The binder covered a surface of loops and short helical stretches on a Caldanaerobius glyoxylase of beta-lactamase superfamily II. Part of this surface was largely nonpolar, lined by methionine, leucine, valine and phenylalanine, while another part mixed aromatic rings with aspartates and an arginine. All structures described here were modelled, and every effect on binding was judged from the computed interface rather than measured.

Target sequence: MKITRYVSSGMLENCYVVEDENNKVCAVIDPGDVIDELIDHINGLNVGYIMLTHGHFDHIGGVQKIKAITSAPVVIHNGDVEMLKDPMLNLSAHVGMDISLKPDIVLNGGELIAVGEITINVVHTPGHTPGSVCYVCDGVMFSGDTIFAQSIGRTDFVGGDSKKIKDSIEMMIKLYPDVMLYPGHGESAMMREFVKNWSTLKLIL

Starting minibinder, 82 residues: MRRRASRRQFFDAMRRLAELARRNGVNPEDVMALAIRMRDAASSRGLDELIPEIMARMPEEDREEFREVVEEMRRLAEEEEQ

Predicted starting complex, target first:
Amino acid sequence: MKITRYVSSGMLENCYVVEDENNKVCAVIDPGDVIDELIDHINGLNVGYIMLTHGHFDHIGGVQKIKAITSAPVVIHNGDVEMLKDPMLNLSAHVGMDISLKPDIVLNGGELIAVGEITINVVHTPGHTPGSVCYVCDGVMFSGDTIFAQSIGRTDFVGGDSKKIKDSIEMMIKLYPDVMLYPGHGESAMMREFVKNWSTLKLIL
Amino acid sequence: MRRRASRRQFFDAMRRLAELARRNGVNPEDVMALAIRMRDAASSRGLDELIPEIMARMPEEDREEFREVVEEMRRLAEEEEQ
């Protein structure tokens, strides 16, 4: 399994390409921007899915272009389907982008998604948005904007819920104490390093 | 129109703030929260508290640039309401 990060020029959002090199198959997680190096990378791969951790504008801004190039299905949790379609809910209206997208695959949480020989577990982690998920595969968690290396996602955007994000984070710490976090913004970190800050972070909720 | 140009200028300014935030260990999500409060400000108190809190984490030269860009963003948000 090979993971490559591409950082958007806008909100410095992380797009991840998760690749089975032997089978030349990948998933693109949260393409927030159209980046030439990303396009060059996925040319020559079978893009099985465009997988979204949540529906905010900075994570979805490249979806239309990537889908047009690859024909890959767009995957999102049912809690963010309306957000994906509505520029006011996904916040794109505030920045003059006016993004509206339809999903191809709607998740409920608990699914297993195959990317070649890679198995991705979908975990519903609401709080940053109603449909926030983490994508978990062998020792790795794509945490979106739920868990960052040294902070957590804001809950004061529309649809946010501070009690739910706390419960989601505590669940993920318990289930996955040893993962490498690949967050929606900033650097990767071990979950064990995040946990050192958690006792302080949860008091702010 | 003027609203569309103003929105694009606002987003460009927000991108500049996000880079200043990243360079100083501030989460870009805090910049997005600022931007939204400037456009939908039901309470300017939250905005007036958040700006100094972010600026306090920066060296003097970055604080000056941050302040200038925030003032530009406020002007652009006001122009859009017209």

The binder met the target through its first two helices and the adjoining loops. Helix 1 lay along the target's Gly10, Met11, Leu12 and Val95, and helix 2 ran from its Asp145 and Arg154, across Phe157, to His94. At each step, a script made one replacement in the template, meaning the best design so far.

## Step 1: Arg39Ile

Arg39, at the end of binder helix 2, rested against the target's His94 and hydrogen-bonded to its backbone. Replacing it with isoleucine left predicted binding about the same, and the template was kept. Isoleucine retained the contact with His94 but had no side-chain donor for the hydrogen bond, which suggested that this bond contributed little.

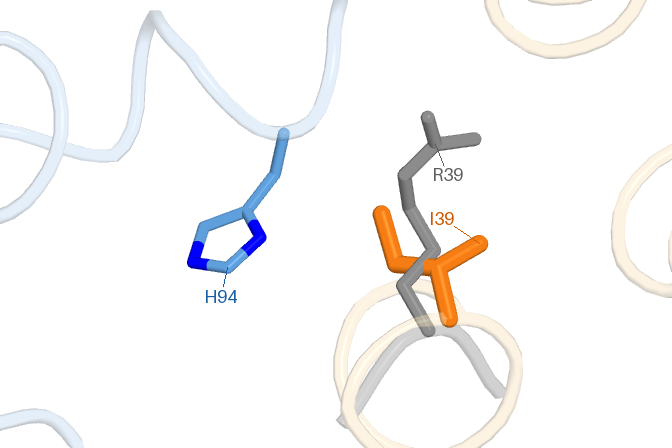
Arg39Ile beside the target's His94, with the old side chain in gray, the new one in orange and the target in blue. Throughout, dashed lines are the polar contacts of just the one model drawn; the description keeps to bonds found in a majority of the models.

## Step 2: Arg15Tyr

In helix 1, tyrosine replaced Arg15, which lay against the target's Gly10. There was no appreciable change in predicted binding, so arginine stayed. The ring reached Ser9 as well as Gly10, but covering more of this target loop apparently brought no net benefit.

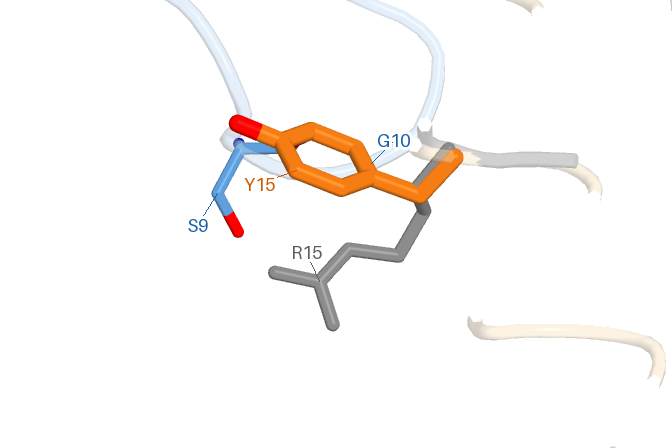
Arg15Tyr with the target's Ser9 and Gly10.

## Step 3: Phe10Ser

Phe10 of helix 1, which only grazed the target's His94, was changed to serine. The replacement was predicted to diminish binding and was dropped. Serine made no consistent contact with the target. So marginal a lost contact hardly explained the result; the aromatic ring may instead have supported the binder's own fold.

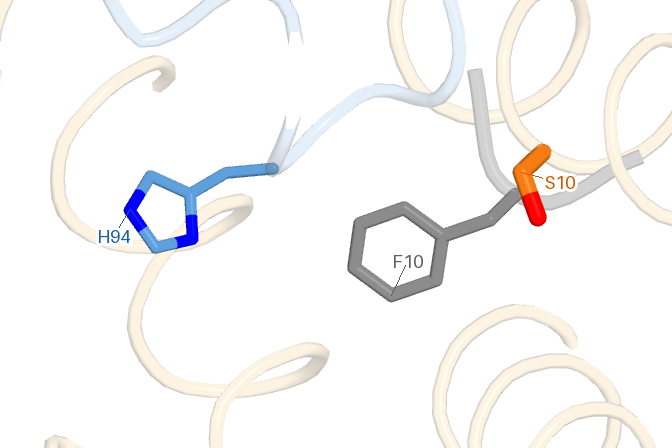
Phe10Ser near the target's His94.

## Step 4: Asp40Ser

Just beyond helix 2, the binder's Asp40 formed a hydrogen bond with the target's His94. With serine there, predicted binding was essentially unchanged, and the template stood. Serine had no lasting contact with the target, while the binder's Phe11 gained one with target Met97. Either the hydrogen bond was dispensable or the new packing offset its loss.

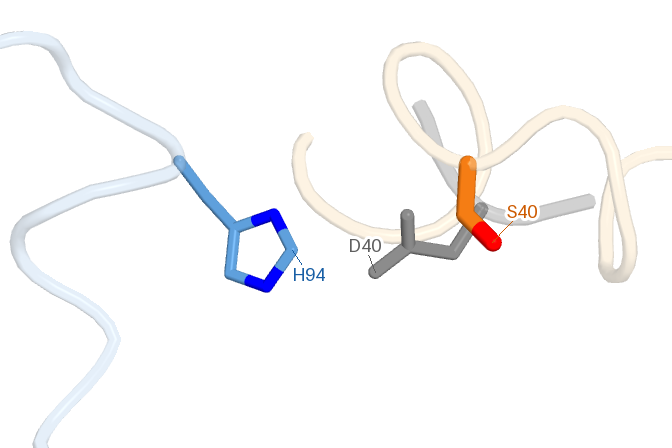
Asp40Ser shown with His94 of the target.

## Step 5: Asp40Glu

The same aspartate, hydrogen-bonded to target His94, was next lengthened to glutamate. Predicted binding held level, and Asp40 remained. Glutamate leaned on the histidine without the hydrogen bond, and binder Phe11 again reached target Met97. Together, the two variants implied that neither this bond nor a negative charge was essential here.

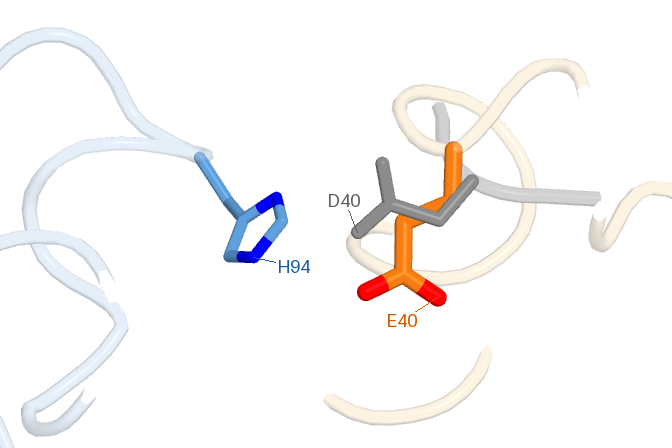
Asp40Glu alongside the target's His94.

## Step 6: Glu29Phe

Glu29, at the start of helix 2, sat against the target's Asp145, Phe148 and Arg154, with its negative charge close to that of Asp145. When it became phenylalanine, predicted binding was far weaker, and the replacement was rejected. The binder could no longer be placed reliably, so no new contacts could be assigned. Although phenylalanine removed the like-charge pairing, its rigid, nonpolar ring was probably a poor match for a site bordered by charged groups.

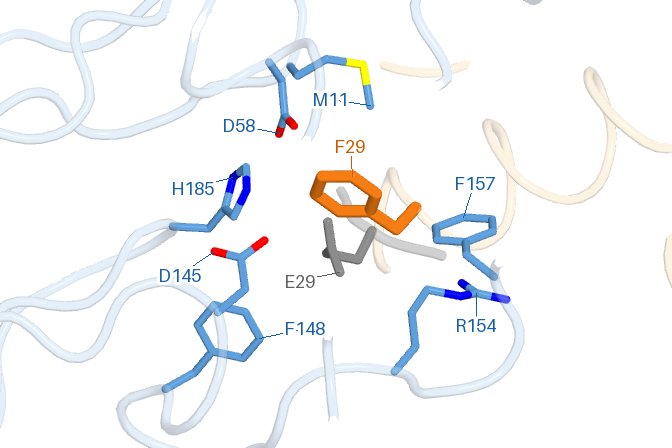
Glu29Phe among target residues including Asp145, Phe148, Arg154 and Phe157.

## Step 7: Pro28His

Histidine took the place of Pro28, which touched the target's Met11 from the loop between helices 1 and 2. This was predicted to diminish binding, and proline was retained. The histidine met the target's Phe148 and His185 and hydrogen-bonded to the latter. These gains may have been outweighed by the loss of the Met11 contact or of proline's stiffening effect on the loop.

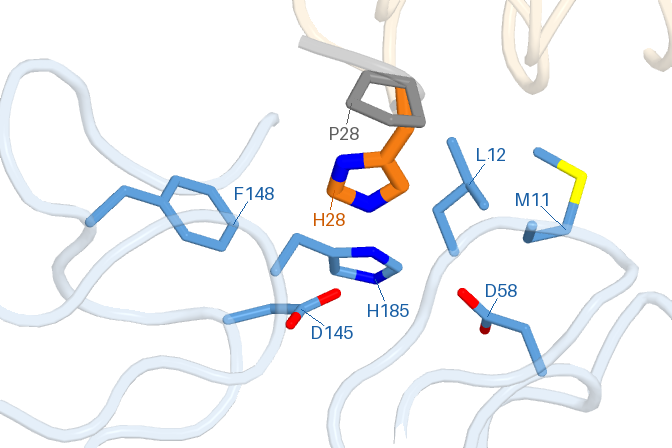
Pro28His with target residues including Met11, Phe148 and His185.

## Step 8: Ala18Arg

Ala18 in helix 1 lightly brushed the target's Gly10, Met11 and Leu12. Arginine at this position gave weaker predicted binding and was not kept. It contacted Gly10 and Met11 and hydrogen-bonded to the Gly10 backbone. Elsewhere, the binder's Pro28 and Met32 gained contacts with target Leu12 and Val95, respectively, while its Met14 and Glu29 lost their packing against target Met11 and Arg154. The larger side chain seemed to have nudged the binder into a less favorable position.

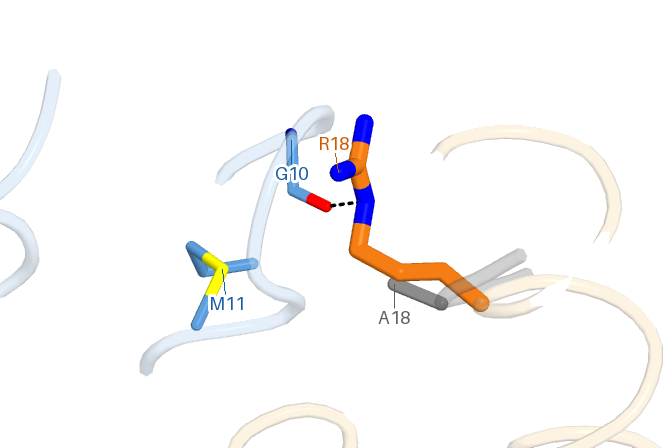
Ala18Arg next to the target's Gly10 and Met11.

## Step 9: Met14Tyr

Met14 of helix 1, nestled against the target's Met11 and Val95, was exchanged for tyrosine. Predicted binding was weaker, so the template was unaltered. Tyrosine lost both contacts and only skimmed target Phe57, although binder Glu29 gained a contact with target Phe157. Flexible methionine probably conformed to this nonpolar patch better than a flat ring with a polar tip.

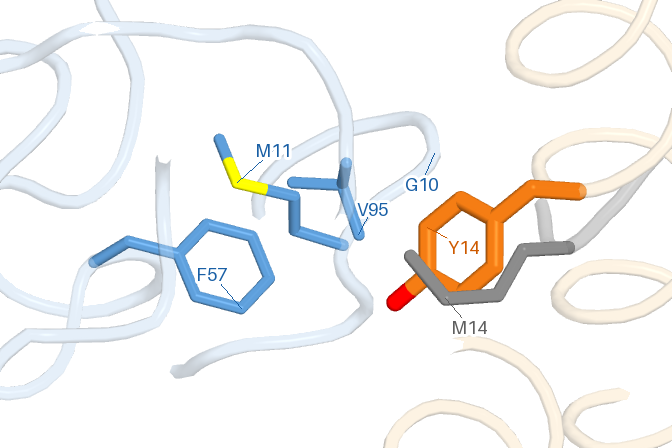
Met14Tyr amid the target's Gly10, Met11, Phe57 and Val95.

## Step 10: Glu29Ala

The binder's Glu29, lodged against the target's Asp145, Phe148 and Arg154, was trimmed to alanine. The change was predicted to diminish binding and was discarded. Alanine made only faint contact with target Arg154 and Phe157, while the binder's Phe11 and Pro28 picked up target Met97 and Leu12, respectively. Relief from charge repulsion apparently did not repay the loss of the side chain's packing.

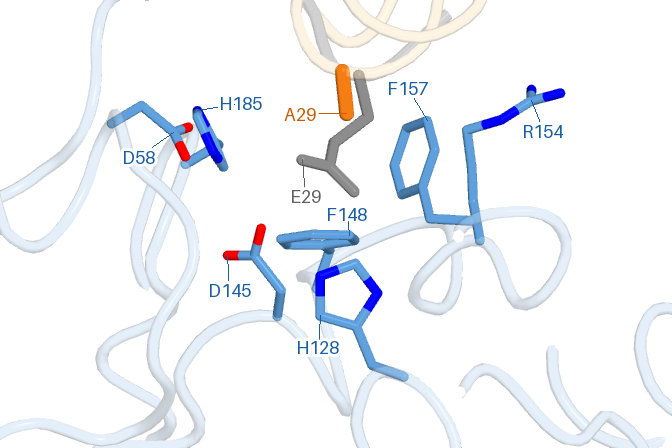
Glu29Ala with target residues including Asp145, Phe148, Arg154 and Phe157.

## Step 11: Asn27Gln

In the loop before helix 2, Asn27 hydrogen-bonded to the target's Ser151. Extending it to glutamine weakened predicted binding, and asparagine stayed. Glutamine lost the bond and made only glancing contact with the target's Phe148, Ser151 and His185. Since both residues carry an amide, the placement of that group was the likely difference.

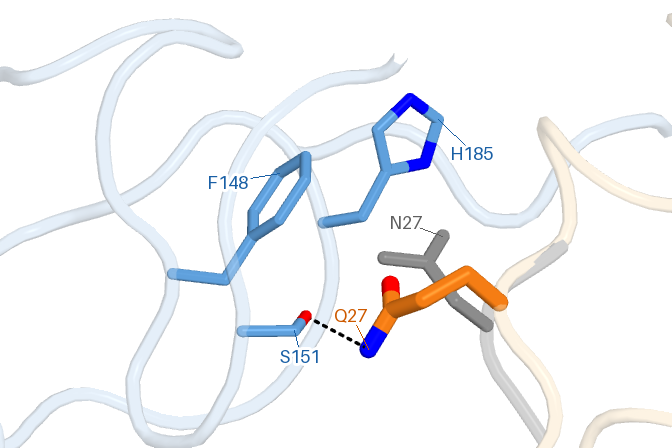
Asn27Gln near the target's Phe148, Ser151 and His185.

## Step 12: Arg15Lys

Lysine was substituted for Arg15, the helix 1 residue lying against target Gly10. Predicted binding was stronger, and this design became the template. Lysine kept both the positive charge and the contact with Gly10, so its contacts did not explain the gain. Given the neutral result with tyrosine, one possibility was that a slender chain suited this loop better than a broad, planar group.

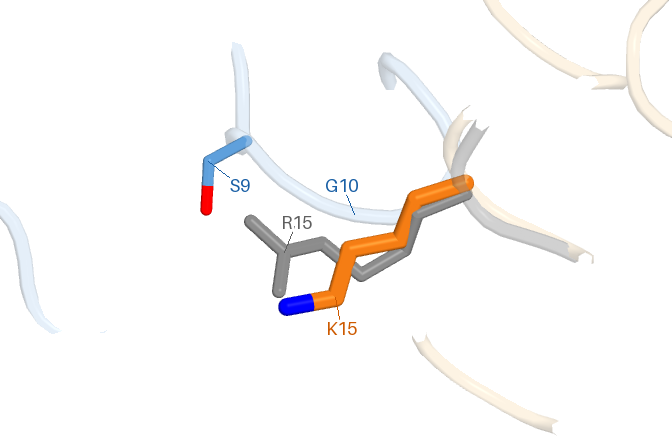
Arg15Lys with the target's Ser9 and Gly10.

## Step 13: Leu50Tyr

Leu50, in helix 3 and only just within reach of the target's Arg154, became tyrosine. Relative to the new template, predicted binding was weaker, and leucine was kept. Tyrosine's contact with Arg154 was equally marginal, and the binder's Val31 lost a contact that it made with target Met11 in the template. The bulkier ring may have disturbed the arrangement of the binder's helices.

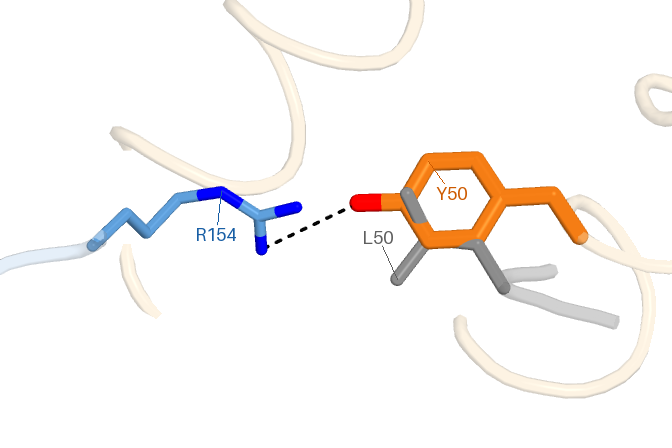
Leu50Tyr and the target's Arg154.

## Step 14: Phe10Gly

Glycine replaced Phe10, the helix 1 residue at the fringe of target His94. This was predicted to diminish binding greatly and was not carried forward. Glycine had no stable target contact, and the binder's Asn27 and Val31 came away from target Phe148 and Met11, respectively. These distant losses, together with the serine result, pointed to a structural role for Phe10, since both replacements remove a large nonpolar group and glycine especially tends to destabilize helices.

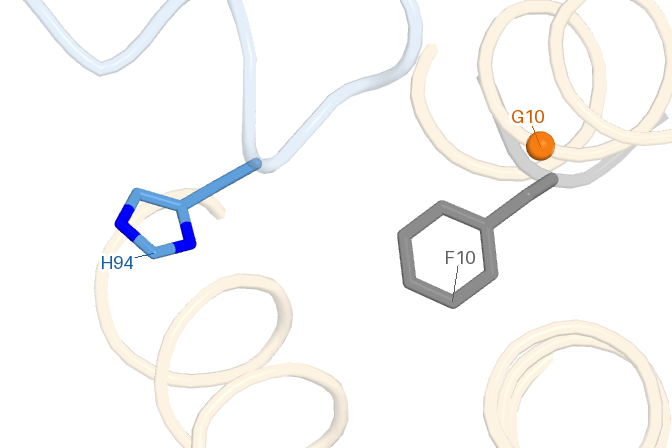
Phe10Gly shown with the target's His94.

## Step 15: Arg22Tyr

Late in helix 1, Arg22 rested on the target's Leu12. Its replacement by tyrosine made little difference to predicted binding, and the template was retained. Tyrosine preserved the Leu12 contact, although binder Val31 parted from target Met11. An aromatic ring and the hydrocarbon stem of arginine could plausibly cover the leucine about equally well.

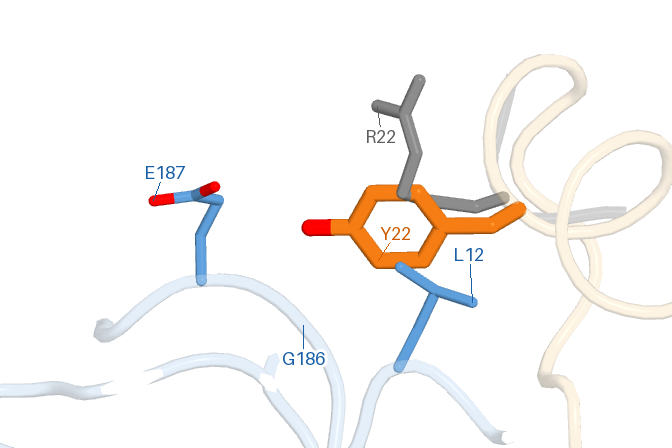
Arg22Tyr with the target's Leu12, Gly186 and Glu187.

## Step 16: Glu29Asn

In the current template, Glu29 hydrogen-bonded to the target's His128 and contacted its Asp145, Arg154 and His185, still carrying a negative charge close to Asp145. Replacement with asparagine was predicted to boost binding, and it joined Lys15 in the template.

Asn29 hydrogen-bonded to the target's Asp145 and to the backbone of Arg154, while fitting against Phe148, Arg154 and Phe157. Unlike a carboxylate, an amide can donate hydrogen bonds, so the replacement probably turned a repulsion into an attraction. That reading also fitted alanine and phenylalanine, which removed the charge without supplying a donor.

Other contacts shifted too. The binder's Arg7 traded its salt bridge with target Asp98 for a hydrogen bond to the backbone of target Ala93, and binder Phe11 gained the target's Met11 and Phe57. The binder's Asn27 and Pro28 lost their respective contacts with target Phe148 and Met11.

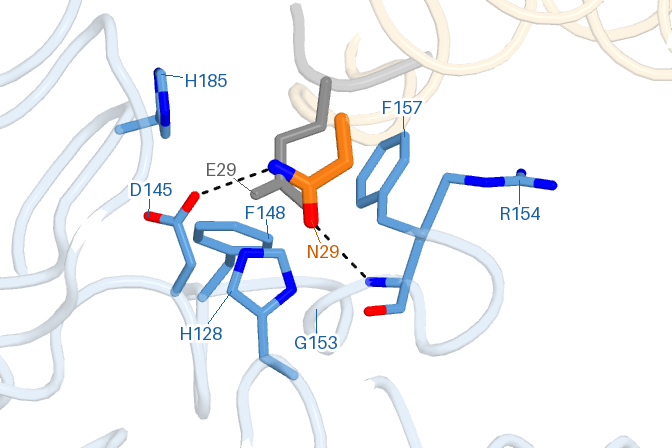
Glu29Asn among target residues including His128, Asp145, Phe148, Arg154 and Phe157.

## Step 17: Ile36Val

Ile36 of helix 2, seated against the target's Leu91, His94 and Phe157, was shortened to valine. Predicted binding was much the same, and isoleucine remained. Valine kept the same partners, suggesting that a smaller branched side chain sufficed. Binder Arg7 lost its bond to target Ala93, and binder Phe11 and Met32 lost touch with target Met11 and His94, respectively, at no evident cost.

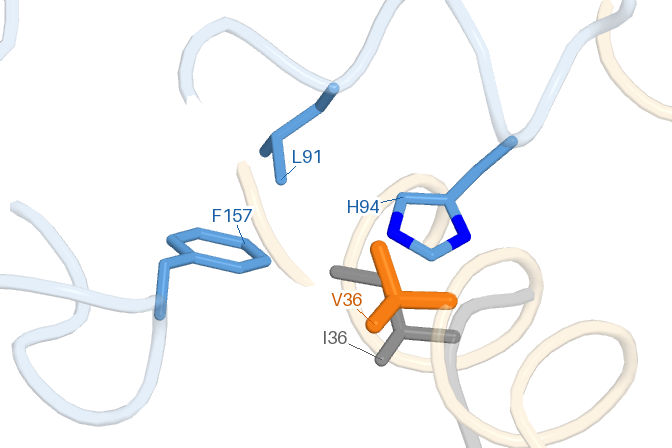
Ile36Val with the target's Leu91, His94 and Phe157.

## The final design and the target's preferences

The best design carried Arg15Lys/Glu29Asn, and its predicted binding was far stronger than that of the starting design, with a confidently modelled interface.

Final sequence: MRRRASRRQFFDAMKRLAELARRNGVNPNDVMALAIRMRDAASSRGLDELIPEIMARMPEEDREEFREVVEEMRRLAEEEEQ

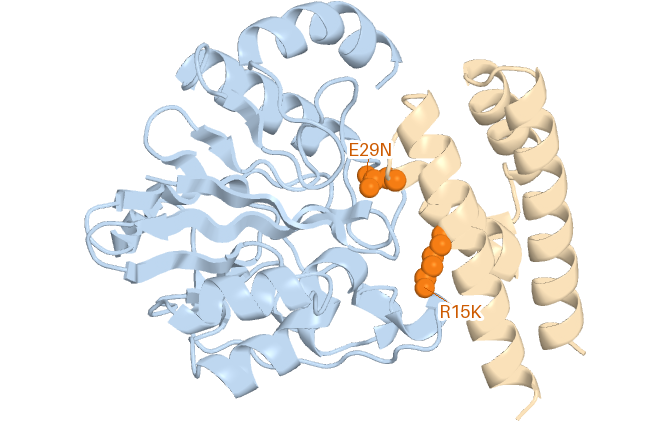
The final complex, with the target in pale blue, the binder in pale orange and the Arg15Lys/Glu29Asn side chains as orange spheres.

On the charged part of the target, the predictions favored short, precisely placed polar side chains. Binder position 29 did best with asparagine, a neutral hydrogen-bond donor facing target Asp145. Position 27 preferred asparagine to glutamine and, in the final model, bonded to the backbone of target Ile152. Nearby, the binder's Asp30 and Arg37 formed salt bridges with target Arg154 and Asp156, although neither was varied.

On the nonpolar part, the predictions favored flexible methionine at binder position 14, against target Met11 and Val95, and accepted isoleucine or valine at 36. The binder's Phe11, Val31, Met32 and Ala33 extended this packing but went untested. Lysine was preferred at binder position 15, alanine at 18 and proline at 28, whereas positions 22, 39 and 40 tolerated the alternatives tried.

The predictions argued against bulky replacements at binder positions 14, 18 and 50, and against either a large ring or a mere methyl group at 29. They also favored keeping the binder's Phe10, which scarcely met the target but may have held the contacting residues in place.